The target is the EIIA component of an ascorbate-specific PTS system from the Terrabacteria group.

Target sequence: MLSDFLTEDLVQLNIAASSWEDAIRKSVQPLVDNKKVTEGYVDDIIKGVNELGPYIVITEHVALPHARPESGVLEPAIGITVLKDSVEFGSKDNDPVKFLFPLAAKDSEGHLSALQSLVELLSDPDFFAQLEKAQSPKDVVDLVHAKEGRL

Starting minibinder: NRESRRDYIKKLTKLLDYMWELPSLLEDYSARNEDDEEVEEIRELAREAIRAMQQNDPDAEELIQRLRRRLR

Here is the predicted structure of the unmutated complex.
Amino acid sequence: MLSDFLTEDLVQLNIAASSWEDAIRKSVQPLVDNKKVTEGYVDDIIKGVNELGPYIVITEHVALPHARPESGVLEPAIGITVLKDSVEFGSKDNDPVKFLFPLAAKDSEGHLSALQSLVELLSDPDFFAQLEKAQSPKDVVDLVHAKEGRL
Amino acid sequence: NRESRRDYIKKLTKLLDYMWELPSLLEDYSARNEDDEEVEEIRELAREAIRAMQQNDPDAEELIQRLRRRLR
């Protein structure tokens, strides 16, 4: 369950970002600060976007910043960042991005498990409506707990 | 509808799982292949596969699997 990897320290609201690169760096920073990933992990995410385009933009308004564990995953974690203003990533069908879910998984099984857990939340438009209304990181963690308890 | 959206996102997350290794495979290919034109052709194919995935193109999974095989 995502609740196992999400803490208030990994949630950010009303974050201003000047570009897709800035949005990625800011969204992953709490994972760096809490020793879930290294700074090199952030660099490798951006490198992947430069190589492949905005593949981390996975549905309307949503990006999932991630790289391989060898890039610098220290502990499994997921973050949630809500931007103050949406940012263009270059994904024609899914731009602009408002929500980022940085993901750190230690292996392929953990990566797949985290993605599977995200499917239910990402497919729930009520989740995003409530996420937009959240006023604190605690509100966000409580929202995820409530949604996963009903799944 | 809700079921259609859920099915779409399940497909997308499965394809992201297939792509999890792709940046590393592309980097390895680039390091061992001196033909810059061939490397750039592979990068463009990868970008095309990603666009197909994001557009829910039925060919996206096969294209990604073909790309992974070529990069080995």

None of these binders has been made or tested, so every structure and binding effect is a prediction.

The first trial makes the mutation D17M on the binder's first helix, where Asp17 hydrogen-bonds to the target's His111 and rests against Leu112. Predicted binding is essentially unchanged, so the starting design remains the baseline for comparison. Met17 gives up those contacts and leans on the target's Ser108, which suggests that the aspartate's hydrogen bond is dispensable.

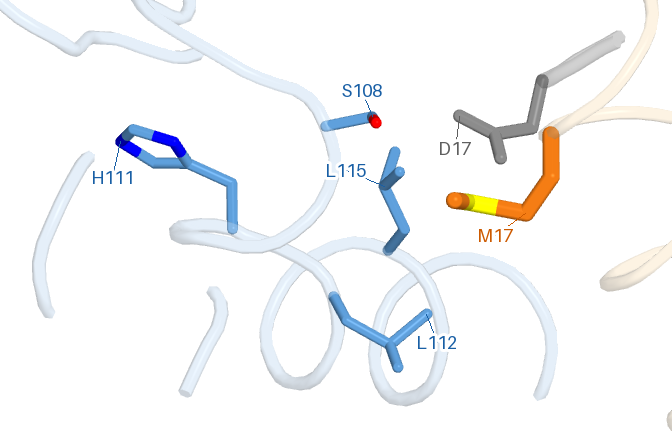
D17M beside the target's Ser108, His111 and Leu112, with the old side chain in gray, the new one in orange and target residues in blue. Each close-up shows one of several predicted models, with close polar atoms joined by dashes; the text counts only contacts that most of the models share.

Trial 2 combines T13V, W20Y and Q55R. The binder's Thr13 touches the target's Val119, Trp20 lies against Arg68, Pro69, Ser108 and His111, hydrogen-bonding to the last, and Gln55 only grazes Asp93. The variant comes out level in the prediction and is set aside. Valine keeps the Val119 contact, arginine reaches Asp93, and tyrosine loses Ser108 and the hydrogen bond. A smaller aromatic ring may suffice here, although gains and losses could be cancelling.

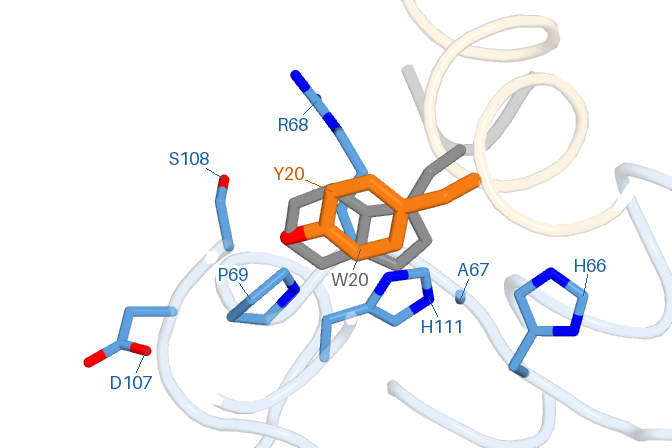
W20Y among the target's Arg68, Pro69, Ser108 and His111.

In trial 3, R6Q and S24A replace two polar contacts: the binder's Arg6 forms a salt bridge with the target's Glu120, and Ser24 hydrogen-bonds to Arg68. The model finds binding about as likely as before, and the baseline stays. Gln6 has no lasting partner, while Ala24 still touches Arg68. Neither polar bond seems essential, perhaps because water competes well for such groups.

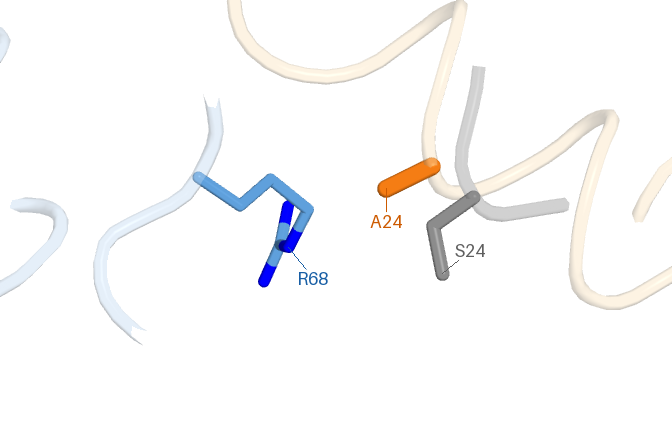
S24A next to the target's Arg68.

Trial 4 makes I9Q and L12F in a greasy stretch of the first helix. Ile9 sits against the target's Val119, Leu122 and Ser123, and Leu12 against Ile58. Predicted binding barely moves, and neither mutation is kept. Gln9 loses Leu122, whereas Phe12 spreads onto the target's Thr59 and Val119, so the larger ring may make up for the more polar neighbor.

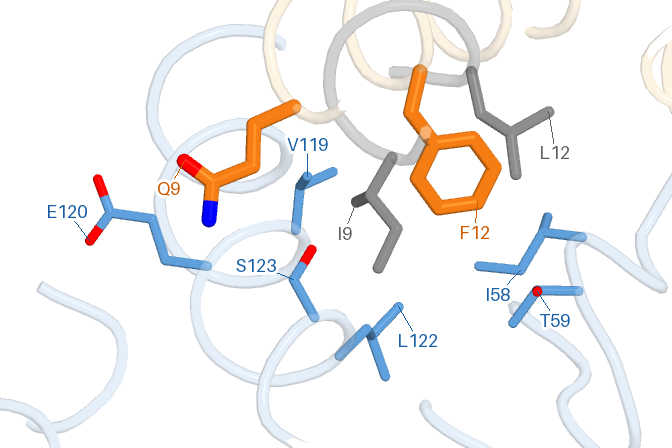
I9Q and L12F near the target's Ile58, Thr59, Val119 and Leu122, with the old binder laid onto the new pose.

Trial 5 returns to the binder's Asp17, partner of the target's His111 and Leu112, with D17Q. The variant is expected to bind about as well as the baseline and is dropped. Glutamine merely brushes Leu112, a further hint that the original contacts contribute little.

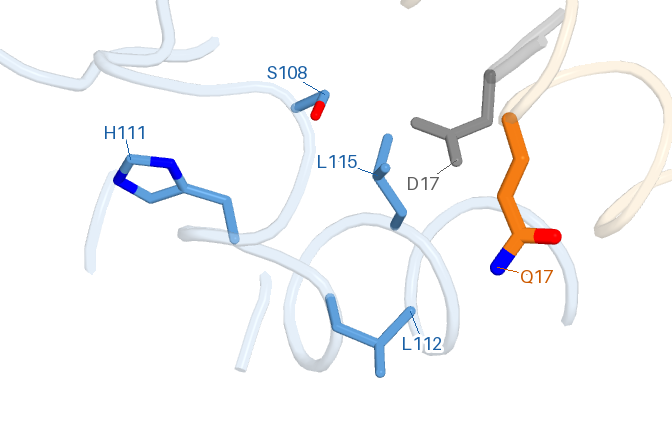
D17Q near the target's His111, Leu112 and Leu115.

R5D and I9L make up trial 6. The binder's Arg5 hydrogen-bonds to the backbone of the target's Leu122 and touches Ser123, while Ile9 covers both residues and Val119. The prediction shows no real difference, so the baseline holds. Asp5 makes no stable contact, and Leu9 rests on the target's Thr59, Val119 and Leu122. Leucine probably preserves enough nonpolar packing, and the arginine near the helix's start appears optional.

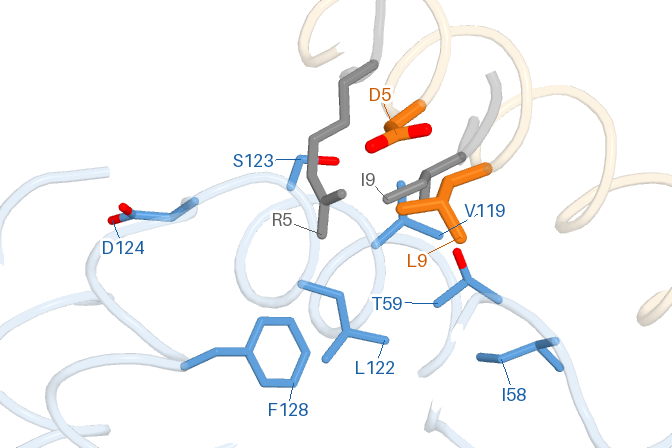
I9L and R5D near the target's Thr59, Val119, Leu122 and Ser123.

Trial 7 pairs P23L with I50Y. The binder's Pro23, on the first helix, and Ile50, on the second, both press against the target's Leu52 and Tyr55. The pair is predicted to impair binding and is discarded. The model cannot place this variant reliably, so its contacts are unknown. Two larger side chains may crowd a snug site, but neither can be blamed individually.

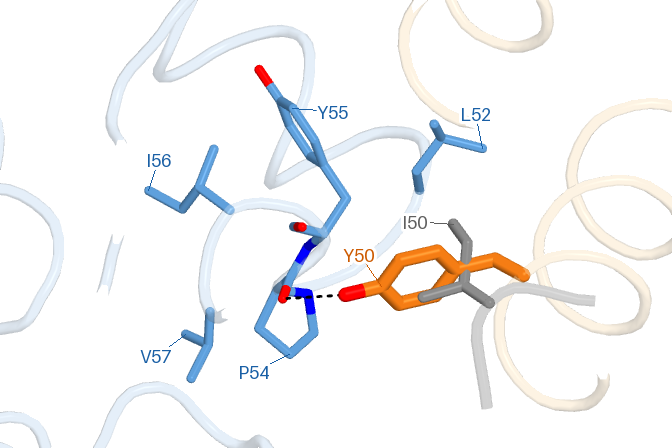
I50Y beside the target's Leu52, Pro54 and Tyr55.

In trial 8, A46K and I50W both alter the second helix, where Ala46 just skims the target's Leu52 and Ile50 meets Leu52 and Tyr55. This variant is expected to be a much weaker binder and is not kept. Again no trustworthy pose emerges. Both variants with an aromatic ring at binder position 50 fall behind, which points to limited room, though a charged lysine beside the target's leucine could also be costly.

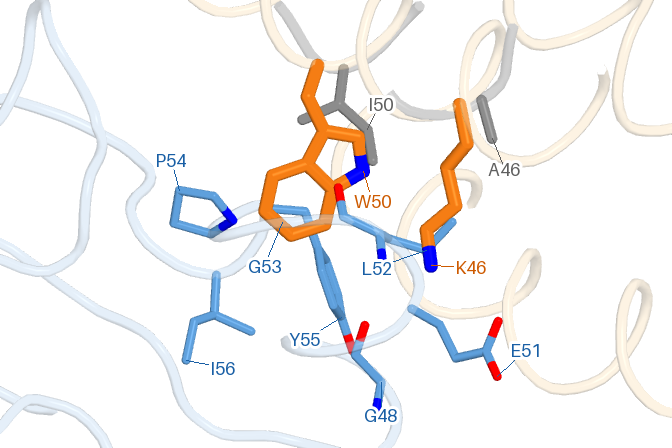
I50W and A46K near the target's Glu51, Leu52 and Tyr55, with the variant laid onto the earlier design's pose.

Trial 9 introduces R6M, L16I and L22I. The binder's Arg6 pairs with the target's Glu120, Leu16 touches Ile58, and Leu22 hardly reaches Leu52. Predicted binding is improved, and all three mutations enter the baseline. Met6 and Ile22 have no persistent target contacts, but Ile16 now nestles among the target's Ile58, Leu64 and Leu115. Isoleucine branches closer to the backbone than leucine and may fit this hydrophobic patch better, although the trial does not isolate its effect. Nearby, the binder's Asp17 slips off Leu112.

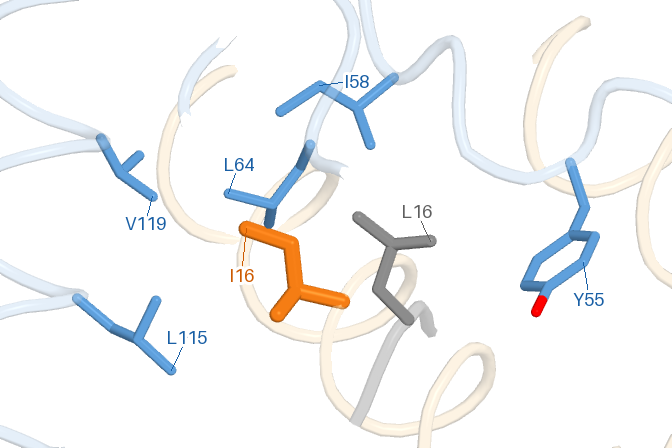
L16I among the target's Ile58, Leu64 and Leu115.

Trial 10 tries I9L, I16V and R43V. In the new baseline, Ile9 touches the target's Val119 and Ser123, Ile16 meets Ile58, Leu64 and Leu115, and Arg43 lies along Glu51. The variant comes out behind in the prediction and is abandoned. With no dependable pose, the cause is uncertain. I9L was tolerated in trial 6, so suspicion falls more on the shorter valine underfilling the hydrophobic patch, or on the loss of a positive charge beside Glu51.

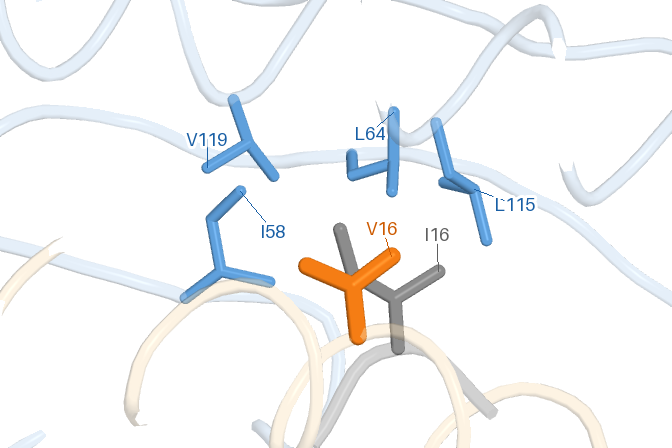
I16V facing the target's Ile58, Leu64, Leu115 and Val119.

Trial 11 changes charges with D28A and R47E. The binder's Asp28 forms a salt bridge with the target's Arg68, while Arg47 hydrogen-bonds to the backbone of Glu51 and lies over Leu52. By the model, this variant is less likely to bind, and the baseline stands. Its position on the target is unresolved. Glutamate cannot donate arginine's hydrogen bond and might be repelled by Glu51, and alanine cannot form a salt bridge, so either mutation could be responsible.

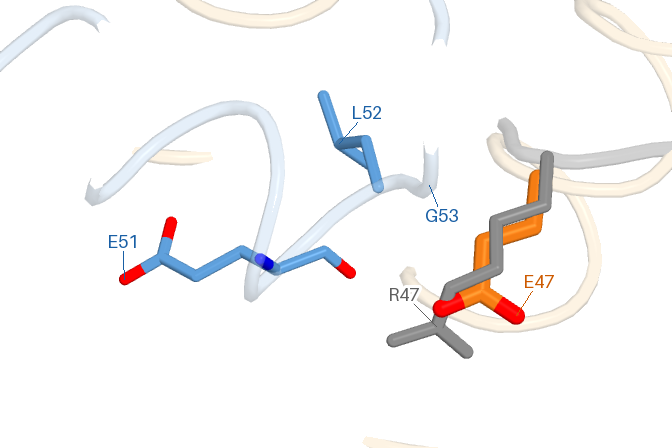
R47E near the target's Glu51, Leu52 and Gly53.

Trial 12 tests P23V alone, at the proline that contacts the target's Leu52 and Tyr55. Predicted binding is reduced, so proline stays. Val23 touches Tyr55 but not Leu52, and the binder's Met19 loses both its contact with the target's Ile58 and a backbone hydrogen bond to His66. Proline's compact ring, or the local helix shape it imposes, may help seat this stretch.

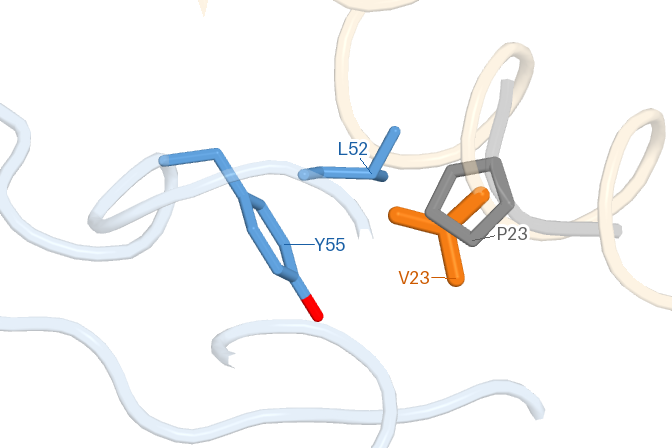
P23V against the target's Leu52 and Tyr55.

In trial 13, Y8L replaces a binder tyrosine that hydrogen-bonds to the target's Thr59 and touches Ser123. The prediction is about the same, and the mutation is not adopted. Leu8 retains Ser123, while the binder's Leu12 picks up a contact with Thr59. The tyrosine's hydroxyl thus seems to add little.

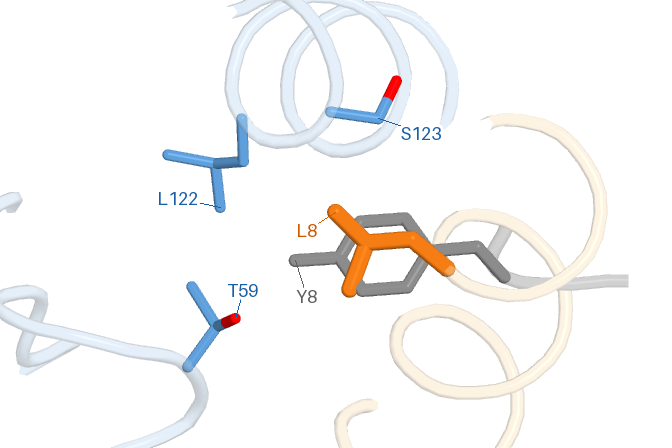
Y8L near the target's Thr59, Leu122 and Ser123.

Trial 14 combines D17L and Y18D, at binder positions that have no regular contact with the target in the current baseline. Together they are predicted to improve binding, and both are carried forward. Leu17 reaches the target's Leu115, while Asp18 stays out of contact. Leucine plausibly extends the hydrophobic patch around Ile16 in a way that methionine and glutamine did not on the earlier baseline. An indirect contribution from Asp18 cannot be excluded.

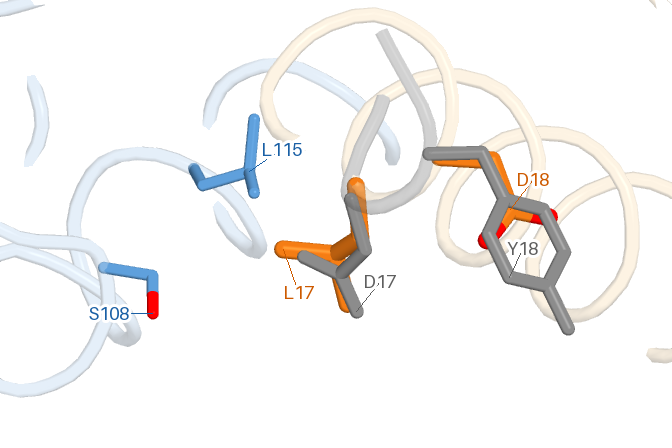
D17L and Y18D with the target's Ser108 and Leu115.

Trial 15 makes Y8W and N33S. The binder's Tyr8 contacts the target's Thr59 and Ser123, whereas Asn33 sits in a loop with no steady partner on the target. The result is expected to be a stronger binder and becomes the baseline. Trp8 gives up the Thr59 hydrogen bond and lies across Leu122 and Ser123, and Ser33 remains unengaged. The broad indole ring may cover nonpolar surface that tyrosine and leucine missed, though the loop mutation might also help.

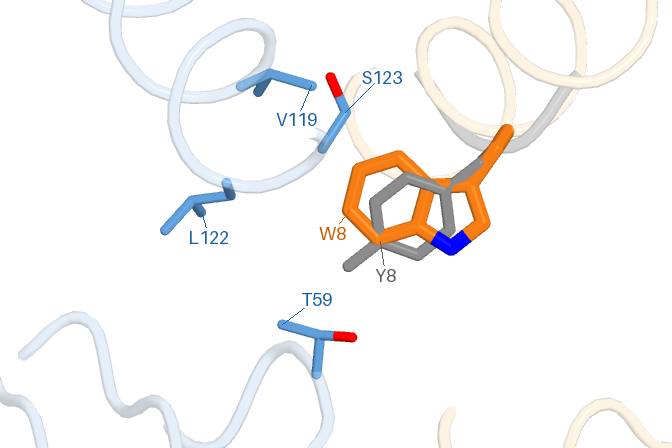
Y8W beside the target's Thr59, Leu122 and Ser123.

D28Y and Q54E follow in trial 16. The binder's Asp28 pairs with the target's Arg68, and Gln54 hydrogen-bonds to the backbone at Pro54 and Val57. The variant falls far behind in the prediction and is rejected. No convincing pose is available to explain why. Glutamine's amide can donate hydrogen bonds to backbone carbonyls, whereas charged glutamate can only accept them. Both variants lacking Asp28 also lose ground, so its salt bridge may matter too.

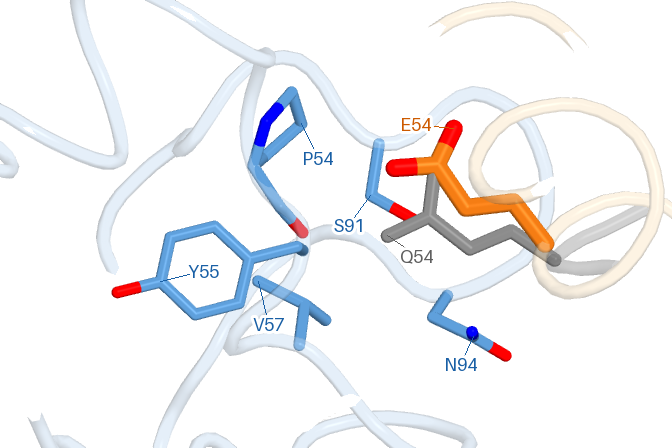
Q54E near the target's Pro54, Tyr55 and Val57.

Trial 17 joins W20L to P23V. The binder's Trp20 now lies against the target's His66, Leu103, Ala105, Asp107 and Ser108, and Pro23 against Leu52 and Tyr55. Predicted binding is roughly unchanged, leaving the baseline in place. Leu20 keeps only His66 and Val23 only Tyr55, while the binder's Leu17 gains the target's Leu112 and Arg43 forms a salt bridge with Glu51. The contacts do not clearly explain why P23V is tolerated here but not in trial 12; its cost apparently depends on the surrounding sequence.

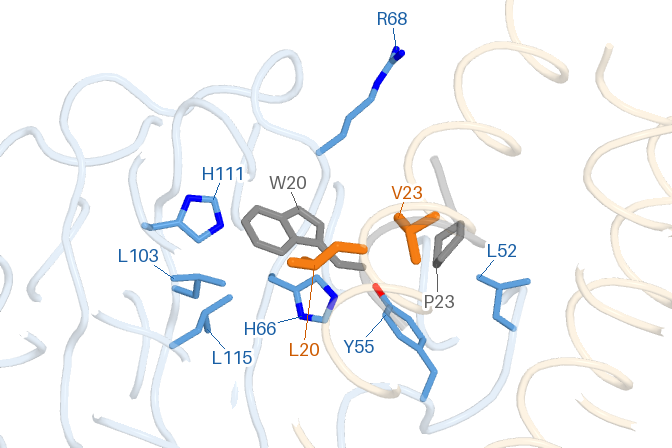
W20L and P23V near the target's Leu52, Tyr55, His66 and Leu103.

Trial 18 makes the single mutation L26F, where the binder's leucine touches the target's Leu52. It comes out ahead in the prediction and is kept. Phe26 covers Glu51 as well as Leu52. On the second helix, Arg43 gains a salt bridge with Glu51, and Arg47 a hydrogen bond to the backbone of the target's Asn50. The flat ring probably buries more surface and may help position both arginines.

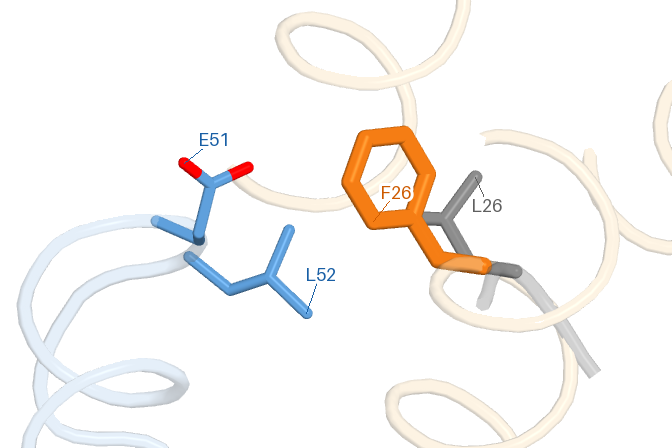
L26F against the target's Glu51 and Leu52.

This design is the best overall, carrying R6M, Y8W, L16I, D17L, Y18D, L22I, L26F and N33S. It is expected to be a much stronger binder than the starting design, and its interface is modelled with confidence.

Final sequence: NRESRMDWIKKLTKLILDMWEIPSLFEDYSARSEDDEEVEEIRELAREAIRAMQQNDPDAEELIQRLRRRLR

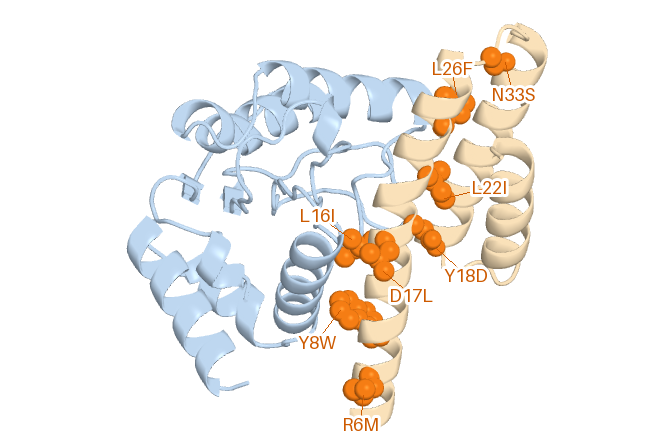
The whole final complex, with the target in pale blue, the binder in pale orange and side chains that differ from the start as orange spheres.

Against this target, the predictions favor a long hydrophobic face on the binder's first helix. Trp8, Ile9 and Leu12 cover the target's surface around Val119 and Leu122, while Ile16 and Leu17 supply aliphatic side chains for the patch formed by Ile58, Leu64, Leu112 and Leu115. Position 20, by the target's His66, appears to accept aromatic or aliphatic residues. Around the target's Leu52 and Tyr55, the model prefers an aromatic ring at binder position 26 and compact residues at 23 and 50, with proline and isoleucine the safest choices.

The polar contacts that look worth preserving are the binder's Arg43 and Arg47 near the target's Glu51, Asp28 opposite Arg68, and Gln54 against the backbone of Pro54 and Val57. Those made by the original Arg5, Arg6, Tyr8, Asp17 and Ser24 seem expendable. The predictions argue against bulky rings at binder position 50, acids at 47 or 54, and shortening Ile16, though each of these warnings rests on mutations tried in combination.